# Side-chain substitutions in a nanobody designed against mL53

The target is large ribosomal subunit protein mL53 from Zoopagales.

Target sequence: MTSIVRHLTQVTATIPSMHRGNKSCRVFLARIMTDEALRSNPTCKFQVNLVDDIQQASQLHVVFRDGLKMDLATASMKPEEILEAVGKHARKLQDKADAMG

Starting nanobody, numbered sequentially along the chain: QVQLQESGGGLVQPGGSLRLSCAASGSLLGFRLVGWYRQVPGKERELVATINSSGKPYFADSARGRFTISRGNAKNTVYLQMNNLKPEDTAVYYCWSFSISYGFSSTWGQGTQVTVSS

Predicted starting complex, target first:
């Protein structure tokens, strides 16, 4: 199974700490942040802040190893949509890496 | 904010032992994963060992069988016991953690030099 985290250099998120509302960003992060993924790419900078501001919309910013940056308004997305958006580019990078050897 | 401080490095003869300590400024009860990486100048940092919040260790092949990793119970410290040291183990050893105590963040220590030389 290919880890999305291995293709990232930065993950920054701001997420309201209240469990009311959309939880998709938390679900997405929980799915990709396995022990194996985390230890395989220790240079990836994680900064995920849980804030008490109930008016704060859930936001996710990721940077890939090739420099591509994505900003996702995760409050209006399902976890599967977040995974597809980030995973599509991660898969492209993985296919390129596999072709090189 | 979690801060990590390594100690225990030094000069040791081949076959010797060292115990590295990583002290966290926050609670280790809030970490998800903590471990040790090492770096030789001009190369990328490589995994040595990790220990997760359940106390389960993982070792790189170069460390398996010679090193052990443990955490203090009520303390904010992780230990790397290195036995049967070889010149190839010479490197700067860095503590690294992924914490959930203050949000989700990853942090490196400043490093401690281990030199294995006759």

However plausible they look, the structures and binding effects described here are computed predictions, not measurements.

## Trial 1: N52F and F98I

Grafting N52F and F98I onto the starting design greatly loosens its predicted grip on the target. Originally, Asn52 in CDR2 hydrogen-bonds to target Asp35, while Phe98 in CDR3 lies against target Met33, Leu38 and Phe46. Phenylalanine cannot make that hydrogen bond, and isoleucine offers less surface to the hydrophobic patch. Either could be responsible, and the variant cannot be placed reliably enough to read new contacts. The start remains the working design.

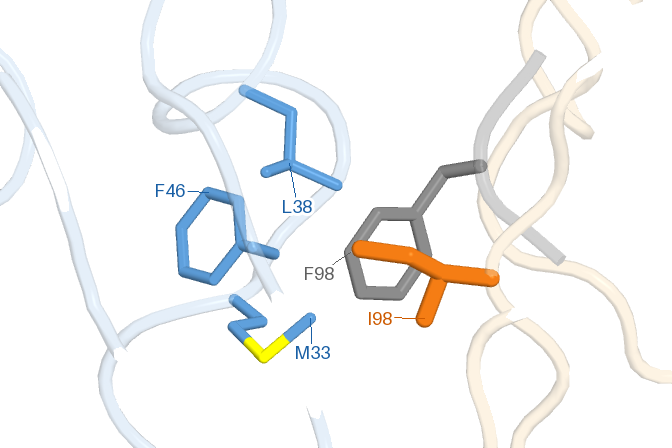
F98I beside target Met33, Leu38 and Phe46, with the old side chain gray, the new one orange and target residues blue. Only one of the repeated predictions is pictured each time, with dashes for its possible hydrogen bonds; the text counts only contacts that most of the models share.

## Trial 2: R32K and F104I

Predicted binding by the R32K/F104I variant surpasses that of the working design. In CDR1, Lys32 does what the arginine did: it forms a salt bridge with target Asp35, hydrogen-bonds to the Met33 backbone and rests on Leu38. In CDR3, Ile104 keeps the phenylalanine's contacts with target Met33 and Val48, including a main-chain hydrogen bond to Val48, and also reaches Phe46. A compact, branched side chain may fit better against this strand, although the pair cannot tell us which substitution helps. Both are carried forward.

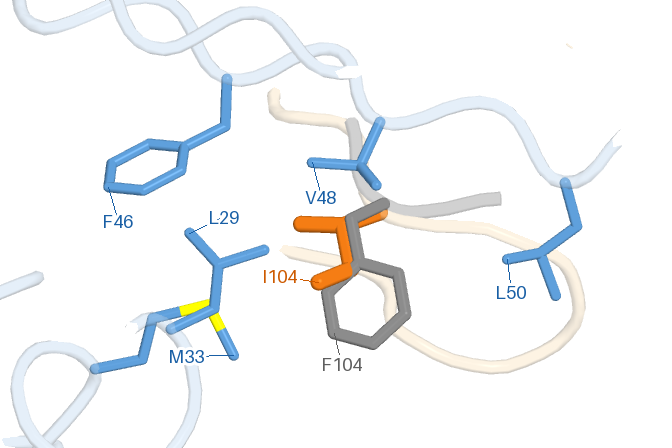
F104I among target Leu29, Met33, Phe46, Val48 and Leu50.

## Trial 3: V34I

In the V34I variant, predicted recognition of the target is about equal to that of the working design. Neither valine nor isoleucine at this CDR1 position makes a lasting contact with the target. Elsewhere, binder Lys32, Ile104 and Ser106 lose hydrogen bonds to the backbone of target Met33, Val48 and Phe46, respectively. These losses carry no evident cost, so we should be wary of reading much into any one of them. Val34 stays.

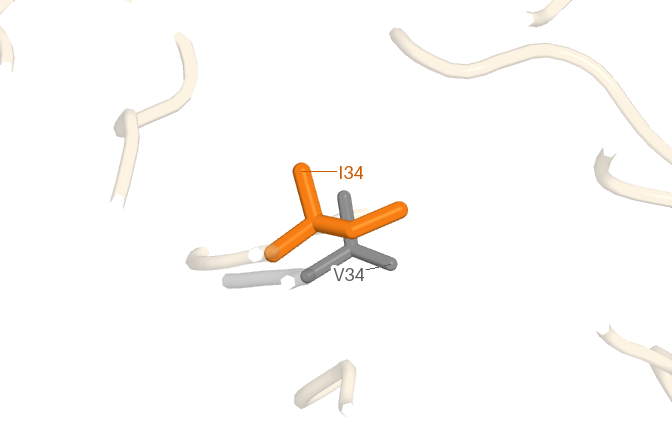
V34I, with no target residue near enough to draw.

## Trial 4: K32A and I104L

With K32A and I104L, the binder's modelled hold on the target loosens. Ala32 only grazes target Asp35, giving up the lysine's salt bridge, hydrogen bond and packing. Leu104 still touches target Met33 and Val48 but loses Phe46 and the main-chain bond to Val48. Binder Ser106 also loses its hydrogen bonds to Phe46, and a new contact between binder Leu33 and target Leu38 does not compensate. The missing charge and the disturbed strand pairing are both reasonable suspects, and neither substitution is kept.

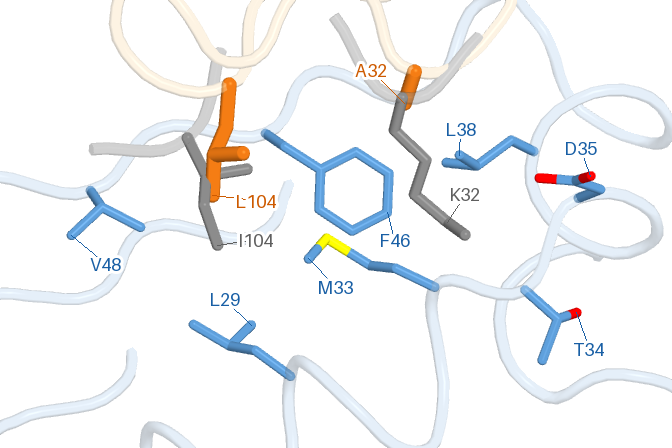
K32A and I104L with target Leu29, Met33, Thr34, Asp35, Leu38, Phe46 and Val48.

## Trial 5: L33F

Introducing L33F sharply weakens the working design's predicted grip. Leu33, in CDR1, sits against Asp35 and Arg39 of a target helix. Phenylalanine keeps both contacts and adds Leu38, but binder Asn52 loses its hydrogen bond to target Asp35, and binder Lys32 and Trp96 lose theirs to the backbone of target Met33 and Pro42. My reading is that the space suits leucine's shape, and the ring gains contact by unseating its neighbors. Leu33 is retained.

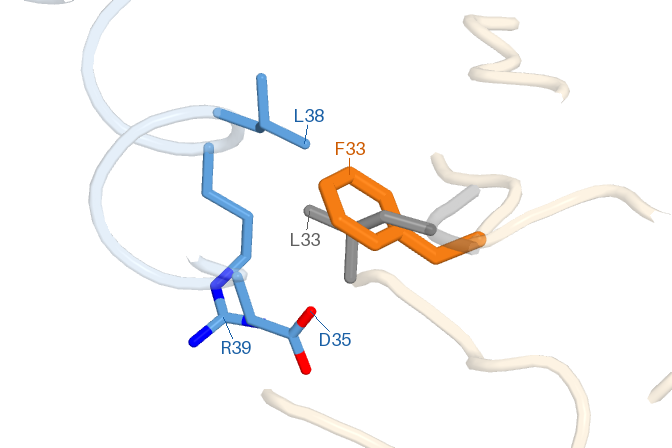
L33F against target Asp35, Leu38 and Arg39.

## Trial 6: W96M

Computed binding by the W96M variant falls far behind that of the working design. Trp96, in CDR3, covers target Leu38 and Pro42 and hydrogen-bonds to the Pro42 backbone. Methionine has neither the broad ring nor its NH donor, and makes no persistent contact. The interface also rearranges: binder Leu47 meets target Arg39 and binder Ser106 bonds to Pro42, while Ile104 lets go of target Val48 and Lys32 loses its bond to target Met33. The indole appears to anchor the whole arrangement, and it stays.

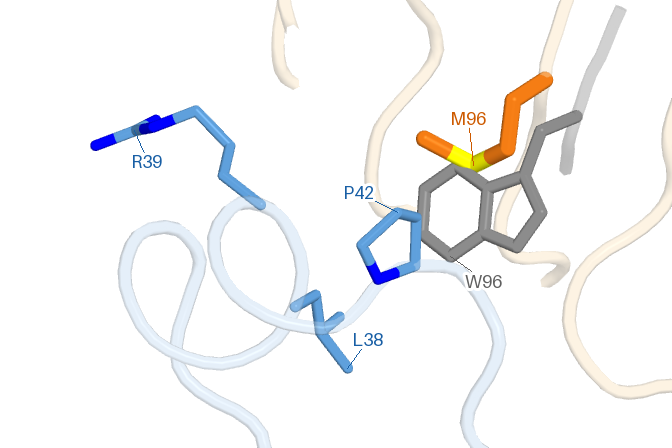
W96M near target Leu38, Arg39 and Pro42.

## Trial 7: Y102G

In the Y102G variant, predicted recognition improves over the working design. Tyr102, in CDR3, has no stable contact with the target, and glycine merely brushes target Leu50, so the contacts do not explain the gain. Glycine can adopt backbone angles that other residues disfavor, which might help the loop turn toward the target strand. Y102G joins the working design.

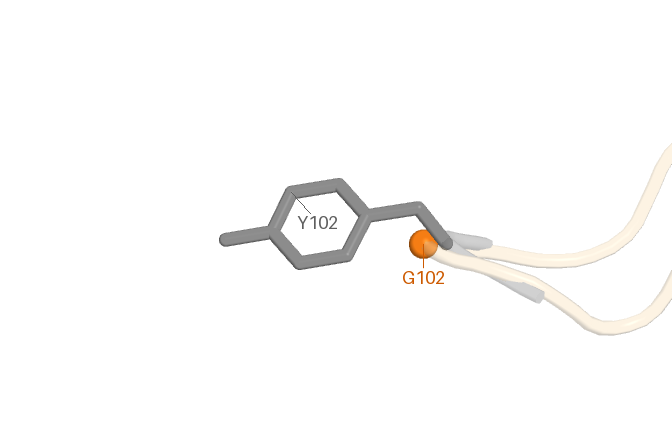
Y102G, with no target residue within drawing range.

## Trial 8: F31V

With F31V, the predicted hold on the target is essentially unchanged. This CDR1 position makes no sustained target contact with either side chain, so the ring seems dispensable for recognition. The hydrogen bond from neighboring Lys32 to the target Met33 backbone disappears, again without apparent penalty. The working design keeps Phe31.

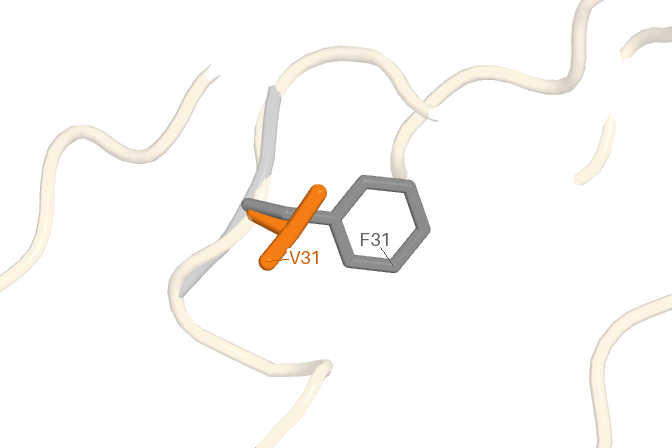
F31V, with no target residue close enough to show.

## Trial 9: I104F

Putting I104F into the working design loosens its modelled grip. The restored phenylalanine keeps target Met33, Val48 and the main-chain bond, but trades Phe46 for Leu29. Binder Lys32 also loses its bond to Met33, though we have seen that tolerated. This reversal isolates one of the substitutions from trial 2 and supports a contribution from isoleucine itself. Both phenylalanine and leucine miss target Phe46, suggesting that shape matters here as well as hydrophobicity. Ile104 stays.

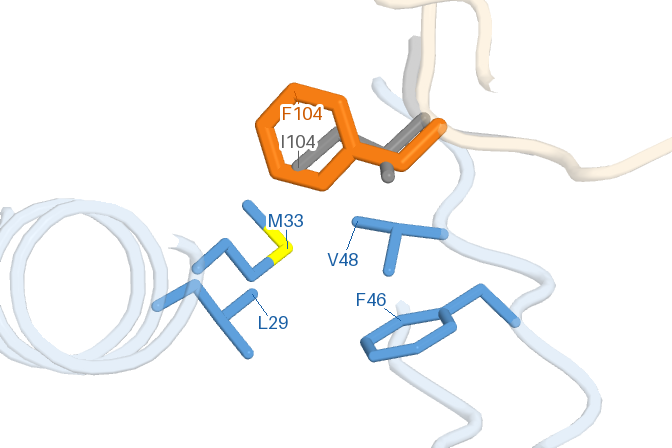
I104F among target Leu29, Met33, Phe46 and Val48.

## Trial 10: S105D

Predicted binding by the S105D variant trails that of the working design. Ser105, in CDR3, lightly touches target Phe46 and Gln47, whereas aspartate forms a salt bridge with target Lys45. The contacts alone would not lead us to expect a loss. An exposed salt bridge may barely repay the cost of shedding water, and aspartate is poorly suited to an extended backbone like the one pairing with the target here. Serine is kept.

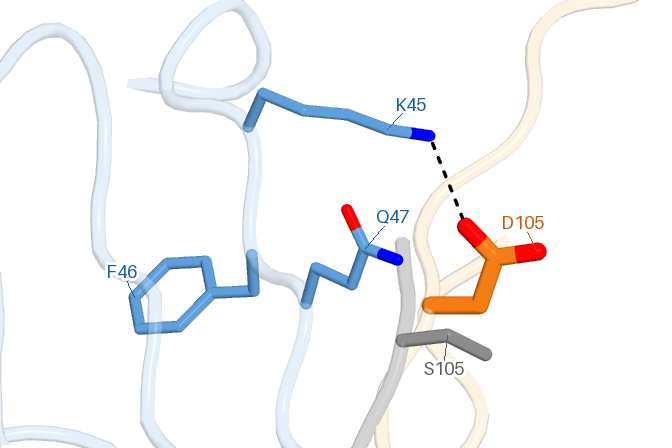
S105D beside target Lys45, Phe46 and Gln47.

## Trial 11: G103R

In the G103R variant, computed recognition is poorer than in the working design. Gly103, in CDR3, skims target Val48 and Leu50, while arginine only skims Val48 and finds no partner for its charge. Further along the loop, Ser106 loses its main-chain bonds to target Lys45 and Phe46, and binder Lys32 loses its bond to target Met33. A large side chain here may pull CDR3 out of line with the target strand. Gly103 remains.

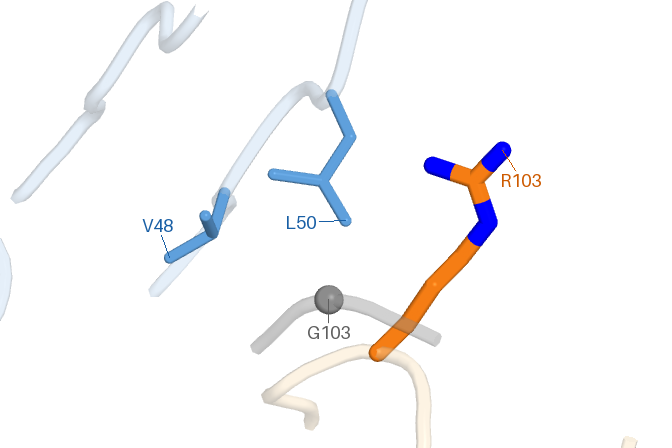
G103R near target Val48 and Leu50.

## Trial 12: F98V and G103F

With F98V and G103F, the predicted hold on the target slackens. Val98 retains target Leu38 but no longer reaches Met33 or Phe46, and Phe103 lies against target Asn49 instead of skimming Val48 and Leu50. Target Arg39 gains a hydrogen bond from binder Thr50 but loses contact with binder Leu33, and the bond from Lys32 to target Met33 drops out. An underfilled hydrophobic patch and a bulkier loop could each contribute, and neither substitution is carried forward.

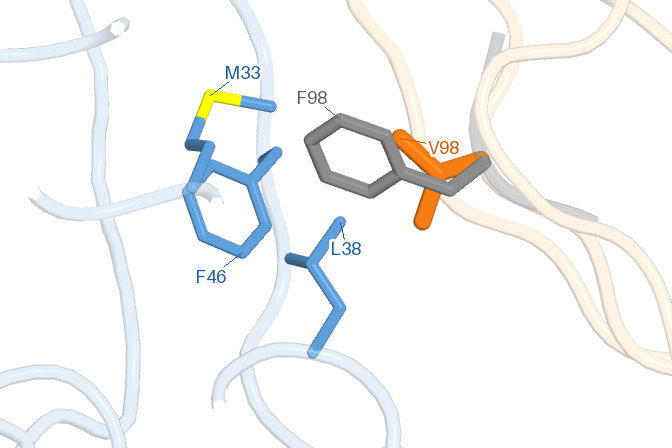
F98V facing target Met33, Leu38 and Phe46.

## Trial 13: L33F and I104F

Grafting L33F and I104F together onto the working design severely weakens its predicted grip. They replace the leucine against target Asp35 and Arg39 and the isoleucine against target Met33, Phe46 and Val48. The model finds no dependable binding arrangement, so there are no new contacts to interpret. Each substitution is unfavorable alone, L33F especially, and there is no sign that either rescues the other. The working design stands.

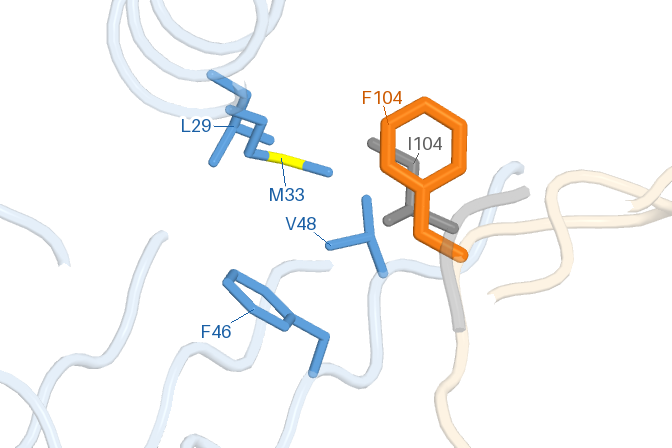
I104F with target Leu29, Met33, Phe46 and Val48.

## Trial 14: T50I

Modelled binding by the T50I variant exceeds that of the working design. Thr50, in CDR2, rests against target Arg39, which isoleucine only just touches. Meanwhile, binder Leu33 shifts its contact from Arg39 to target Leu38. The benefit may therefore be indirect, with the larger, nonpolar side chain letting Leu33 settle against a more hydrophobic partner. T50I is carried forward.

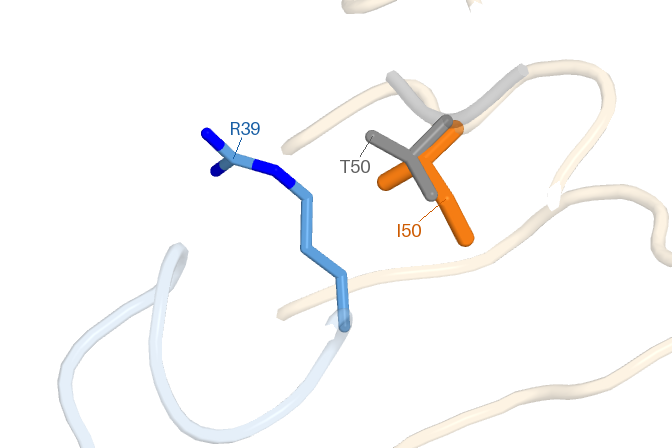
T50I beside target Arg39.

## Trial 15: L33P

In the L33P variant, predicted recognition is far poorer than in the working design. Leu33 now lies against target Asp35 and Leu38, and with proline there is no trustworthy placement of the binder. Proline is shorter, lacks a backbone NH and restricts the chain, so it probably cannot fill leucine's space and may distort CDR1. Leucine stays.

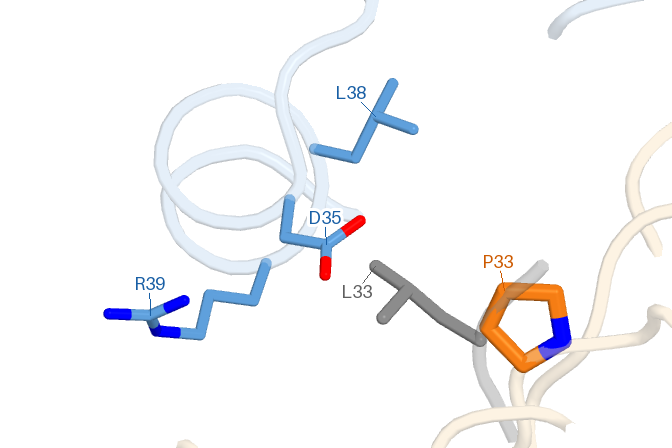
L33P laid onto the earlier design's pose, with target Asp35, Leu38 and Arg39.

## Trial 16: L33H

With L33H, the binder's expected hold on the target loosens drastically. Histidine might in principle hydrogen-bond to target Asp35, but it is a flat, polar replacement for the leucine touching Asp35 and Leu38, and the modelled complex is too uncertain to show what it does. Taken with phenylalanine and proline, this suggests a position that wants a branched aliphatic side chain of leucine's size. L33H is not kept.

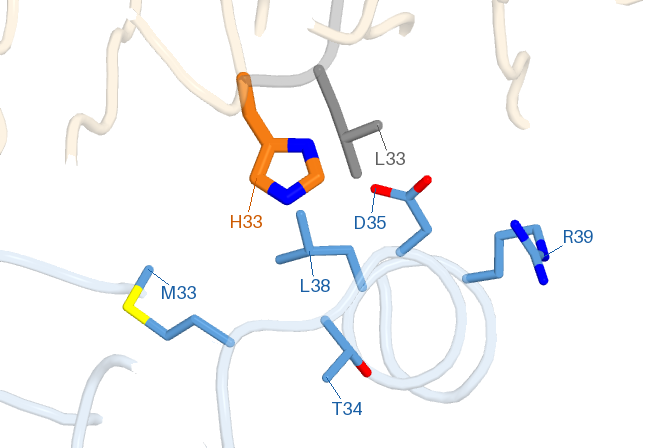
L33H with target Met33, Thr34, Asp35, Leu38 and Arg39.

## What this target wants from a binder

The best design overall comes from trial 14 and carries R32K, T50I, Y102G and F104I. It is predicted to bind far better than the start, with a confidently modelled interface.

Final sequence: QVQLQESGGGLVQPGGSLRLSCAASGSLLGFKLVGWYRQVPGKERELVAIINSSGKPYFADSARGRFTISRGNAKNTVYLQMNNLKPEDTAVYYCWSFSISGGISSTWGQGTQVTVSS

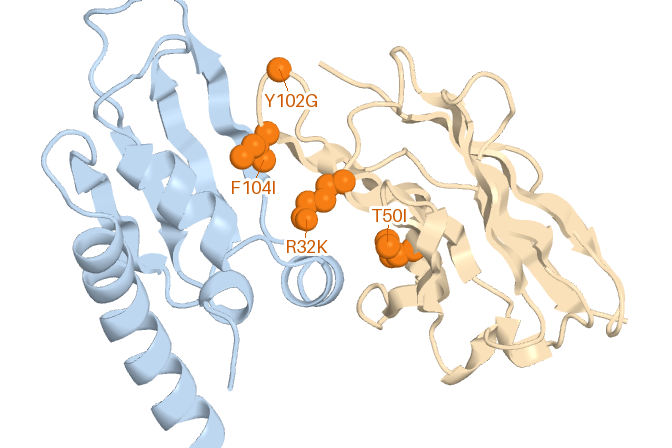
The whole final complex, with the target pale blue, the binder pale orange and side chains that differ from the start as orange spheres.

Along the target helix, the predictions favor leucine at binder position 33, against Asp35 and Leu38, and isoleucine at position 50. Target Asp35 also engages a positive charge at binder position 32 and a hydrogen-bond donor, Asn52, although neither is tested alone.

Around target Leu38 and Pro42, they strongly favor binder Trp96, which supplies both a broad surface and a hydrogen bond. Binder Tyr37 and Trp108 also contact Pro42, while Tyr37 and Tyr58 engage target Arg39, but these positions are never varied.

At the patch formed by target Met33, Phe46 and Val48, the predictions favor isoleucine at binder position 104. Phe98 also looks worth keeping, though its smaller replacements appear only in paired substitutions. The main chain of binder Ile104 and Ser106 pairs with the target strand, and the loop around them does best with glycine at 102 and 103 and serine at 105.

The predictions argue against aromatic rings or proline at binder position 33, losing the indole at 96, phenylalanine at 104, bulk at 103 and aspartate at 105. Positions 31 and 34 tolerate the substitutions tried. Across the interface, they favor a close fit over extra contacts, since both an added ring and a new salt bridge can lower predicted binding.